Mutations in a minibinder against the enamine deaminase RidA

The target is RidA, a bacterial enamine deaminase. The binding site is made mostly of loops, with a few helix residues alongside.

Target sequence: MKAIYLPDQPRPKGHYAPAMVHNNTVYVSGQLPVDKQGAIQLGTLEEQTELCLRNMEAVLKASGSDLQHVLKTTIYISDITYWPSVNEVYARIMGDHRPARAIVPAGPLHYGCLVEIECIAALSGN

Starting binder, 63 residues: MSFREIILKELRKLFREHAKKHPSKSLLEVQRNIERMLETNPDMSEEDMLENYERIKKYLEKQ

Computed backbone of the complex, before any changes:
């Protein structure tokens, strides 16, 4: 099994890797709305959701996968009322690909973030 | 005043001062979220509370 780190970003300070790869499967840690320098971006709910998905995409690509190979997505929101806006941004970015999904009202998230997204994906192959 | 009470007071001041310059609905939700997190996690370390505060402060200072 192999841990995946992004070469253009600092390593996480917490006890986790950005992703783990095993048996042609990628396990991506929860993505917060951070920029490439790791700074939290606390824009609108829609902006935070899109940034989480783009951060997830970057980790997938570094792992040998992409958004089109996502098998399961779990989306954590700090308030149930965010569900419609998060769903709309998610659908736009994922397009025609419809992996298994849960959107979970999780209560407060770190750093005041409104959304956090994790996924499991298949490797895209060579 | 406890460390938690100090952090909450400083967060409220930080958001209030920023809102005078840049009103934002999303930042009101962020403020509510971080306050609830601090209130519902009584065992959070002082180091973790400070890290949360500093990350939010850094973001707001860049706006």
């Amino acid at each position: 099994m192999k841990a995946i780190y992004l070469p253009d970003q600092p390593r996480p300070k917490g006890h986790y890797a950005p992703a783990m790869v095993h048996n042609n499967t990628v396990y991506v840690s929860g993505q917060l709305p951070v920029d490439k320098q790791g700074a939290i971006q606390l824009g609108t709910l829609e902006e935070q959701t899109e940034l989480c998905l783009r951060n997830m995409e970057a980790v997938l690509k570094a792992s040998g996968s992409d958004l089109q190979h996502v098998l399961k997505t779990t989306i954590y929101i700090s308030d149930i009322t965010y569900w419609p806006s998060v769903n709309e941004v998610y659908a736009r970015i994922m397009g025609d690909h419809r992996p298994a999904r849960a959107i979970v009202p999780a209560g407060p998230l770190h750093y005041g973030c409104l959304v956090e997204i994790e996924c499991i994906a298949a490797l895209s192959g060579n | 005043m406890s460390f938690r009470e100090i952090i909450l007071k400083e967060l409220r001041k930080l958001f209030r001062e920023h809102a005078k310059k840049h009103p934002s609905k999303s930042l009101l939700e962020v403020q509510r979220n971080i306050e609830r997190m601090l209130e519902t996690n009584p065992d959070m370390s002082e180091e973790d509370m400070l890290e949360n505060y500093e990350r939010i402060k850094k973001y707001l200072e860049k706006q």

All structures and outcomes here are computed from predicted models of the interface, and none is measured.

In the starting model, binder helix 2 lies against target Leu42, Thr44, Asp79, Tyr82 and the loop from Pro108 to Leu114. Helix 3 meets target Tyr111 and the loop from Gly38 to Leu42. Each design is made from the best one so far, called the current lead, and is compared with it.

Design 1. Ile34Leu+Arg55Gln changes both contacting helices. Binder Ile34 only grazes target Gly112, while Arg55 hydrogen-bonds to the backbone of target Gly38 and rests against Tyr111. Predicted binding goes up, and this becomes the current lead. Leu34 now reaches target Tyr111. Gln55 keeps the arginine's contacts and adds packing and a backbone hydrogen bond with target Ile40. Elsewhere, binder Asn33 trades target Pro108 and Leu109 for a hydrogen bond to Ser78, binder Glu51 gains one to Tyr111, and binder Glu29 leaves Leu114. A closer fit to both loops may explain the gain, but neither mutation can be credited alone.

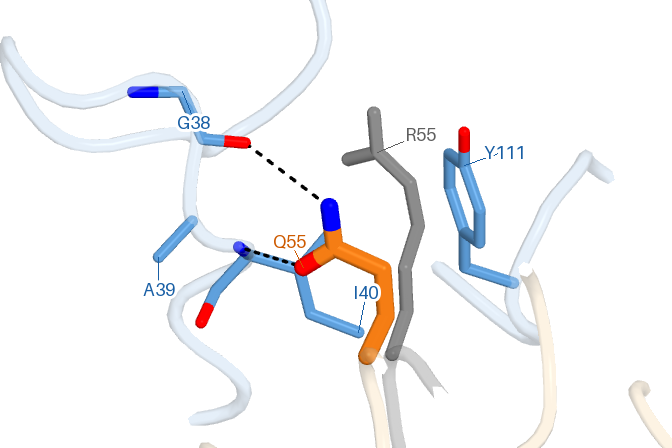
Arg55Gln beside target Gly38, Ile40 and Tyr111, with the old side chain gray, the new one orange and target residues blue. Dashes in these pictures mark polar contacts in a single prediction; a bond that most other predictions lack is treated as absent in the text.

Design 2. Ser26Val replaces a helix 2 serine that touches target Thr44 and hydrogen-bonds to the Gly43 backbone. Relative to the current lead, the mutation makes the predicted interaction stronger, and it is kept. Val26 gives up the hydrogen bond and sits against both Gly43 and Thr44. A small nonpolar side chain probably gains more by covering this surface than serine gains from a bond that water could also supply.

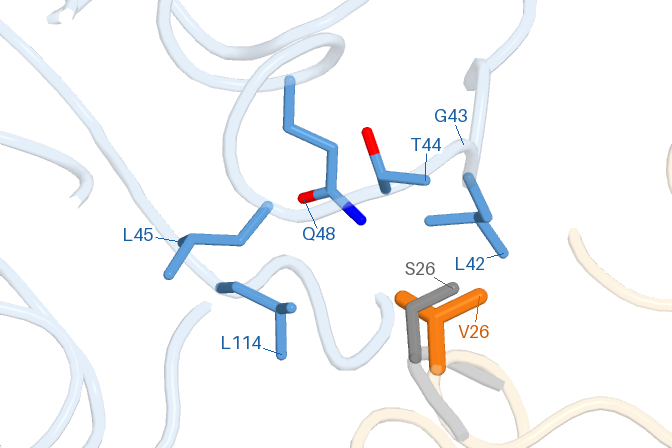
Ser26Val with target Leu42, Gly43 and Thr44.

Design 3. Ile56Ser alters a helix 3 residue that leans on target Ile40. With Ile56Ser in place, predicted binding falls sharply, and the isoleucine stays. Ser56 makes no lasting target contact. Binder Tyr59 also loses target Ile40 and binder Met37 loses Pro108, although binder Leu34 picks up Gly112. The isoleucine's hydrophobic bulk likely supports its neighbors as well as touching the target.

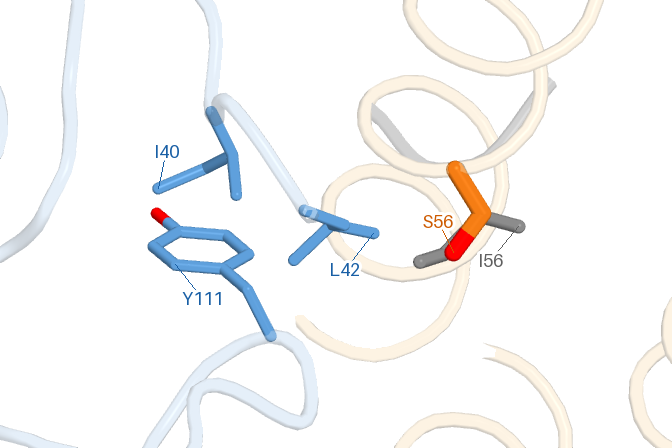
Ile56Ser with target Ile40, Leu42 and Tyr111.

Design 4. Ala19Leu+Met37Thr+Glu51Asp spans three helices. Ala19, on helix 1, has no regular target contact. Met37, on helix 2, lies against target Pro108 and His110, and Glu51, on helix 3, touches and hydrogen-bonds to target Tyr111. Modelled binding goes up, and all three mutations carry forward. Asp51 keeps the Tyr111 contacts and adds a salt bridge to target Lys13, while Leu19 stays off the target and Thr37 only brushes Pro108. Binder Asn33 gains contact with Pro108 and a bond to the Gly112 backbone, and binder Asn52 loses one to His110. The new charge pair is a plausible contributor, though this design alone cannot separate the mutations.

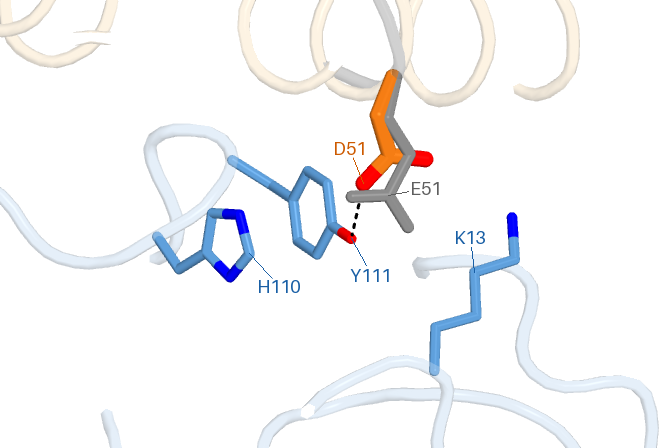
Glu51Asp with target Lys13, His110 and Tyr111.

Design 5. Asp51Glu restores the longer acid where the aspartate engages target Lys13 and Tyr111. Relative to the current lead, it makes the computed interaction weaker, so Asp51 remains. Glu51 holds on to Tyr111 but lacks the salt bridge. This single reversal shows that Asp51 itself helps in the model. Since the charge is the same, the shorter side chain probably places its carboxylate better for Lys13.

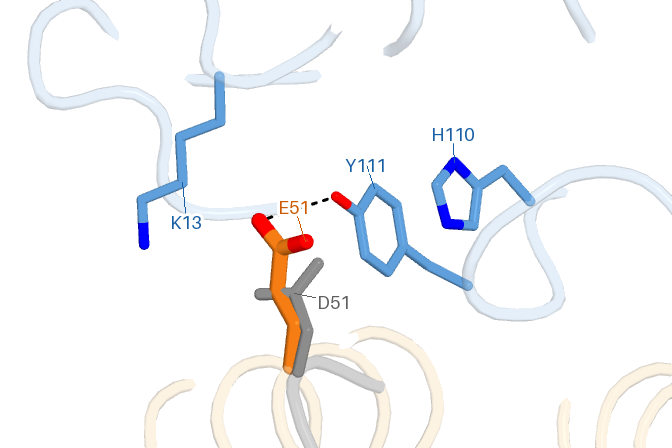
Asp51Glu with target Lys13, His110 and Tyr111.

Design 6. Leu27Val shortens a helix 2 side chain that rests on target Leu42. With Leu27Val in place, expected binding falls steeply, and the mutation is dropped. The complex is not modelled reliably, so there are no new contacts to read. Valine may fall short of Leu42, and its branching next to the backbone may fit this part of the helix poorly.

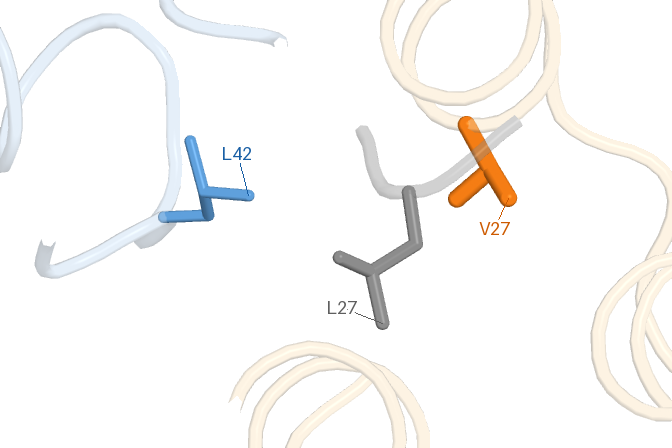
Leu27Val with target Leu42.

Design 7. Asn33Tyr+Gln55Glu replaces two amides. Binder Asn33 hydrogen-bonds to target Ser78 and the Gly112 backbone while nestling against Pro108 and Gly112. Binder Gln55 bonds to the backbones of target Gly38 and Ile40 and touches Ile40 and Tyr111. Predicted binding goes far down, and neither mutation is kept. No dependable placement of the binder emerges. Tyrosine may be too large for its space, and glutamate cannot donate hydrogen bonds to backbone carbonyls, so either or both could be responsible.

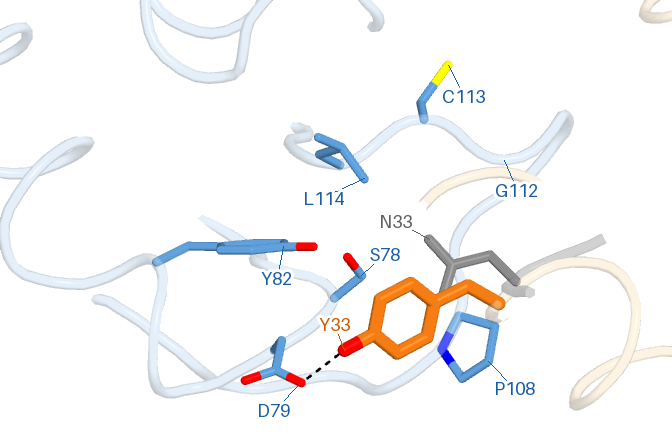
Asn33Tyr with target Ser78, Tyr82, Pro108 and Gly112.

Design 8. Leu27Met puts an unbranched side chain where leucine meets target Leu42. Relative to the current lead, it makes the modelled interaction weaker, and leucine is retained. Met27 still touches Leu42, so the contacts do not explain the loss. Taken with the valine result, it suggests that leucine's shape matters beyond its being hydrophobic.

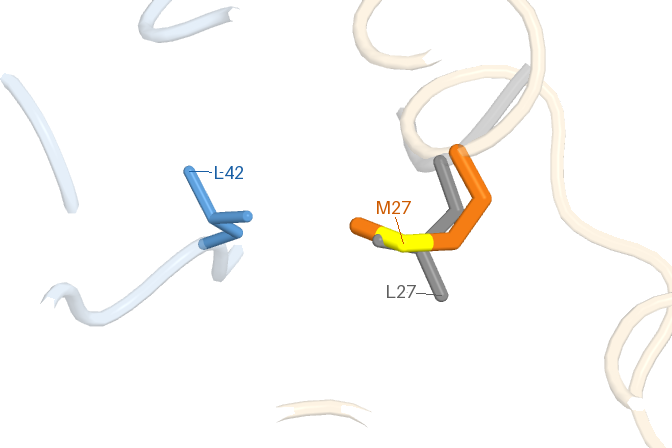
Leu27Met with target Leu42.

Design 9. Ile56Asn+Tyr59Gln places two amides on helix 3. In the current lead, Ile56 lightly contacts target Ile40, Leu42 and Tyr111, while Tyr59 lies across target Gln41 and Leu42 and bonds to the Leu42 backbone. With the pair in place, predicted binding falls a long way, and the lead is unchanged. The bound arrangement is too uncertain to interpret. Lost hydrophobic bulk is a likely cause, consistent with Ile56Ser, but each mutation's share is unknown.

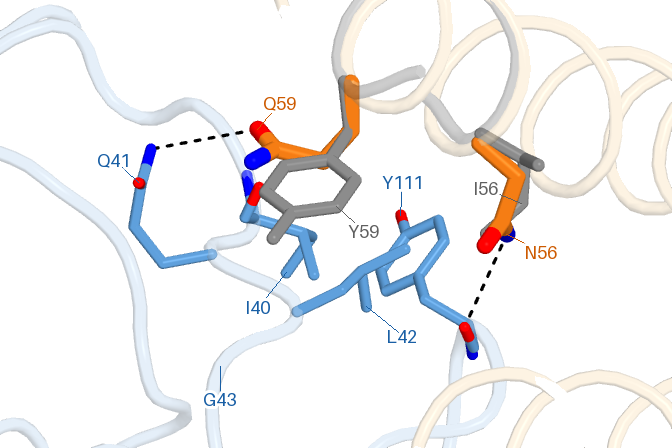
Ile56Asn+Tyr59Gln with target Ile40, Gln41, Leu42 and Tyr111.

Design 10. Glu17Asp shortens an acid on helix 1 that has no persistent target contact. Computed binding stays about where it was, and the lead keeps Glu17. Asp17 is equally clear of the target, and a change that preserves charge away from the interface presumably has little to disturb.

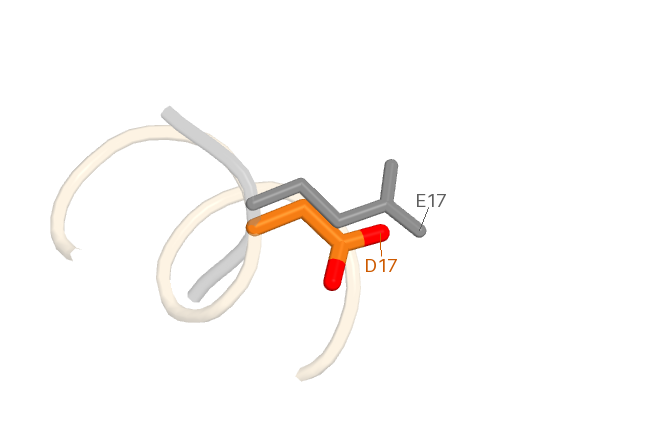
Glu17Asp, with no target residue near enough to be drawn.

Design 11. Arg36Ile+Asn52Glu changes helix 2 Arg36, which touches target Pro108, and helix 3 Asn52, which rests on target Tyr111 and bonds to its backbone. Relative to the current lead, the pair makes the predicted interaction neither clearly stronger nor weaker, and it is not adopted. Ile36 still meets Pro108, and Glu52 keeps the Tyr111 contacts while adding a hydrogen bond to target His110. However, binder Asp51 loses its salt bridge and Gln55 its backbone bonds, so gains and losses may cancel.

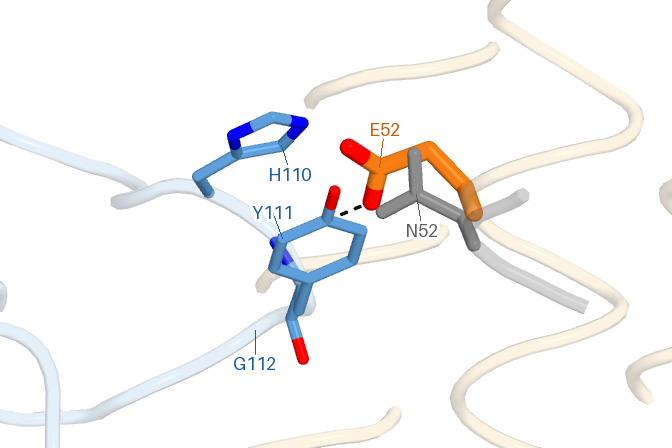
Asn52Glu with target His110, Tyr111 and Gly112.

Design 12. Glu29Ala trims a helix 2 residue that hydrogen-bonds to target Tyr82. With Glu29Ala in place, modelled binding rises, and this becomes the current lead. Ala29 only skims target Tyr82 and Leu114, so new contacts do not account for the gain. The glutamate's bond may not have repaid the cost of partly burying a charge, and alanine also favors a helix.

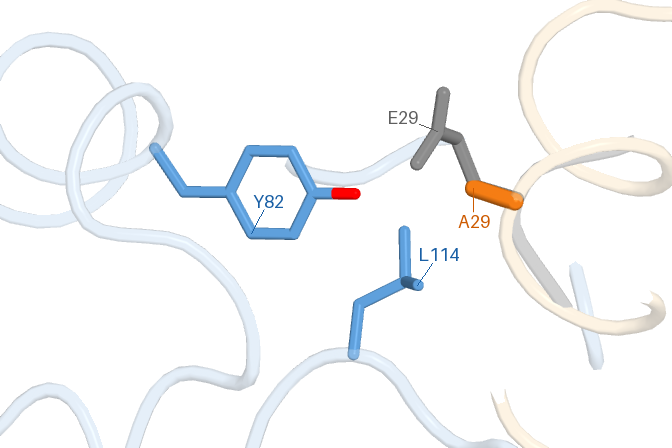
Glu29Ala with target Tyr82 and Leu114.

Design 13. Ala29Asn+Arg32His+Asn33Asp alters a patch of helix 2. Ala29 is in faint contact with target Tyr82 and Leu114, Arg32 has no stable partner on the target in the current lead, and Asn33 engages target Ser78, Pro108 and Gly112. Predicted binding goes down heavily, and all three are discarded. The model offers no trustworthy complex. Aspartate at position 33 would replace a hydrogen-bond donor with a charge beside the target backbone, a plausible penalty that is not isolated here.

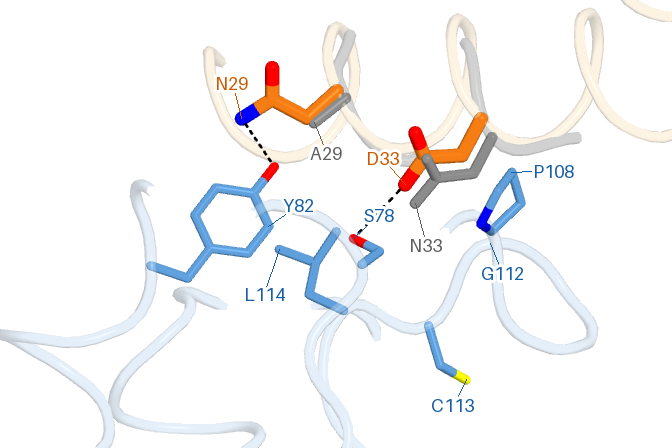
Ala29Asn+Asn33Asp with target Ser78, Tyr82, Pro108 and Gly112.

Design 14. Arg32Ile replaces a helix 2 arginine that pairs with target Asp79 in the starting model but holds no steady contact in the current lead. The mutation makes the expected interaction weaker, and Arg32 stays. Ile32 does not engage the target either, and binder Leu34 loses its contact with Gly112. Direct contacts explain little here. Arginine may offer longer-range attraction to Asp79, or suit the helix better.

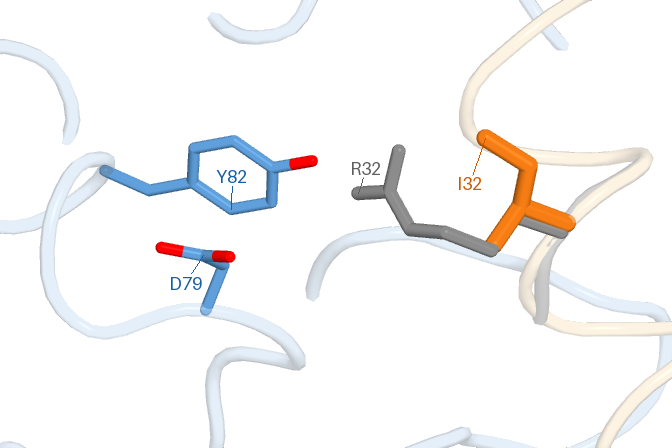
Arg32Ile with target Asp79 and Tyr82.

Design 15. Asp51Trp puts a large aromatic residue where aspartate forms a salt bridge with target Lys13 and a hydrogen bond with Tyr111. With Asp51Trp in place, computed binding falls sharply, and the lead stands. The binder cannot be positioned with confidence. Tryptophan removes the charge that pairs with Lys13 and probably also crowds the surrounding loops.

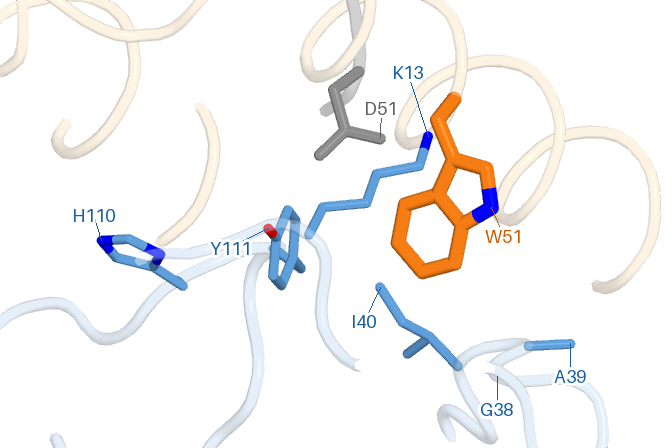
Asp51Trp with target Lys13, Gly38, Ile40 and Tyr111.

Design 16. Asn33His changes only the binder asparagine that sits among target Ser78, Pro108 and Gly112. Predicted binding goes down by a wide margin, and Asn33 is retained. His33 touches Ser78 and hydrogen-bonds to it and to target Tyr82, but no longer contacts Pro108 or Gly112. Binder Leu34 also loses Gly112. The ring seems unable to fit against that loop as the small amide does, and bonding elsewhere apparently does not compensate.

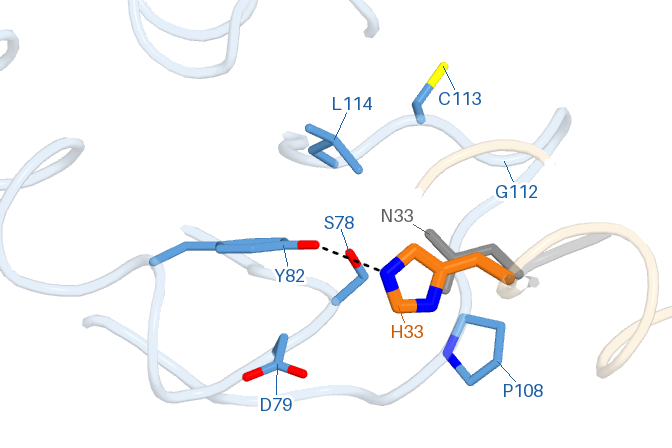
Asn33His with target Ser78, Tyr82, Pro108 and Gly112.

Design 17. Lys58Met+Tyr59Phe changes neighbors on helix 3. Lys58 just reaches target Ala39, and Tyr59 covers target Gln41 and Leu42 while bonding to the Leu42 backbone. Relative to the current lead, the pair makes the modelled interaction weaker and is set aside. Met58 remains marginal at Ala39. Phe59 lies against target Ile40, Gln41 and Leu42 but makes no hydrogen bond. The missing hydroxyl is a likely cause, though an effect of Lys58Met cannot be excluded.

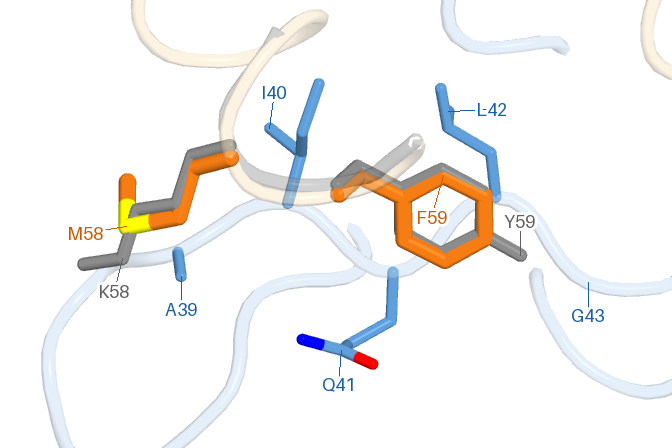
Lys58Met+Tyr59Phe with target Ala39, Ile40, Gln41 and Leu42.

Design 18. Ala29Lys introduces a long, positive side chain where alanine grazes target Tyr82 and Leu114. With Ala29Lys in place, predicted binding falls, and alanine is kept. Lys29 presses against Tyr82, and binder Val26 picks up contact with target Gly43, so more contact is not enough. Glutamate and lysine both trail alanine, which suggests that a long, charged side chain of either sign is costly here.

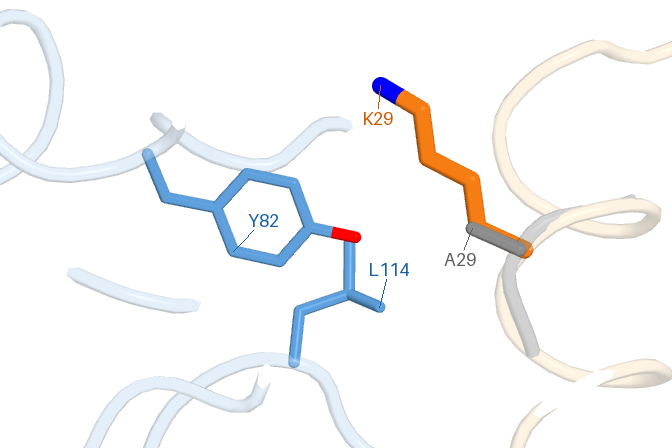
Ala29Lys with target Tyr82 and Leu114.

The best design overall is design 12, which carries Ala19Leu+Ser26Val+Glu29Ala+Ile34Leu+Met37Thr+Glu51Asp+Arg55Gln. It is predicted to bind far better than the starting binder, and its interface is modelled with confidence.

Final binder sequence: MSFREIILKELRKLFREHLKKHPSKVLLAVQRNLERTLETNPDMSEEDMLDNYEQIKKYLEKQ

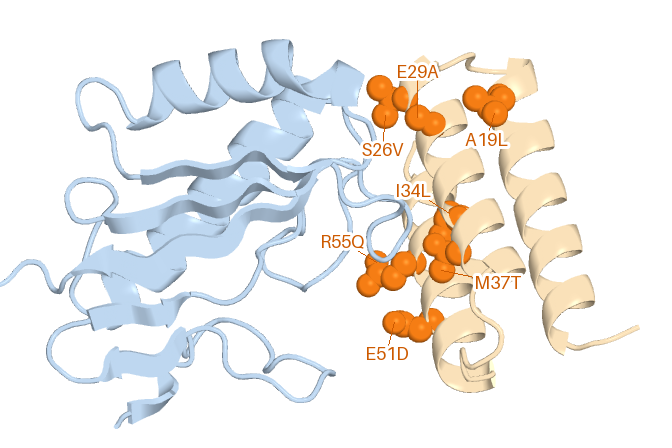
The whole final complex, with the target pale blue, the binder pale orange and side chains that differ from the start as orange spheres.

Against this target, the predictions favor a pair of helices that combine hydrophobic packing around target Leu42 and Tyr111 with hydrogen bonds to the loop backbones. On helix 2, they favor a small nonpolar residue at position 26 over target Thr44 and leucine at 27 against Leu42. Binder Val30 and Leu34 extend that surface to target Gly112 and Tyr111, and binder Arg36 covers Pro108. Position 33 does best with asparagine, a small neutral amide linking target Ser78 to the Gly112 backbone. Alanine is preferred at 29, and arginine over isoleucine at 32.

On helix 3, the predictions favor a short acid at position 51 for target Lys13 and Tyr111. The amides at 52 and 55 bond to the target backbone, although neither is tested alone. Position 56 calls for hydrophobic bulk, and tyrosine at 59 supplies both a ring and a hydroxyl for target Leu42.

The models disfavor rings at binder positions 33 and 51, long charged side chains at 29, valine or methionine at 27, and small polar residues at 56. An added hydrogen bond is no guarantee of better predicted binding, especially when existing contacts with the loops are lost along the way.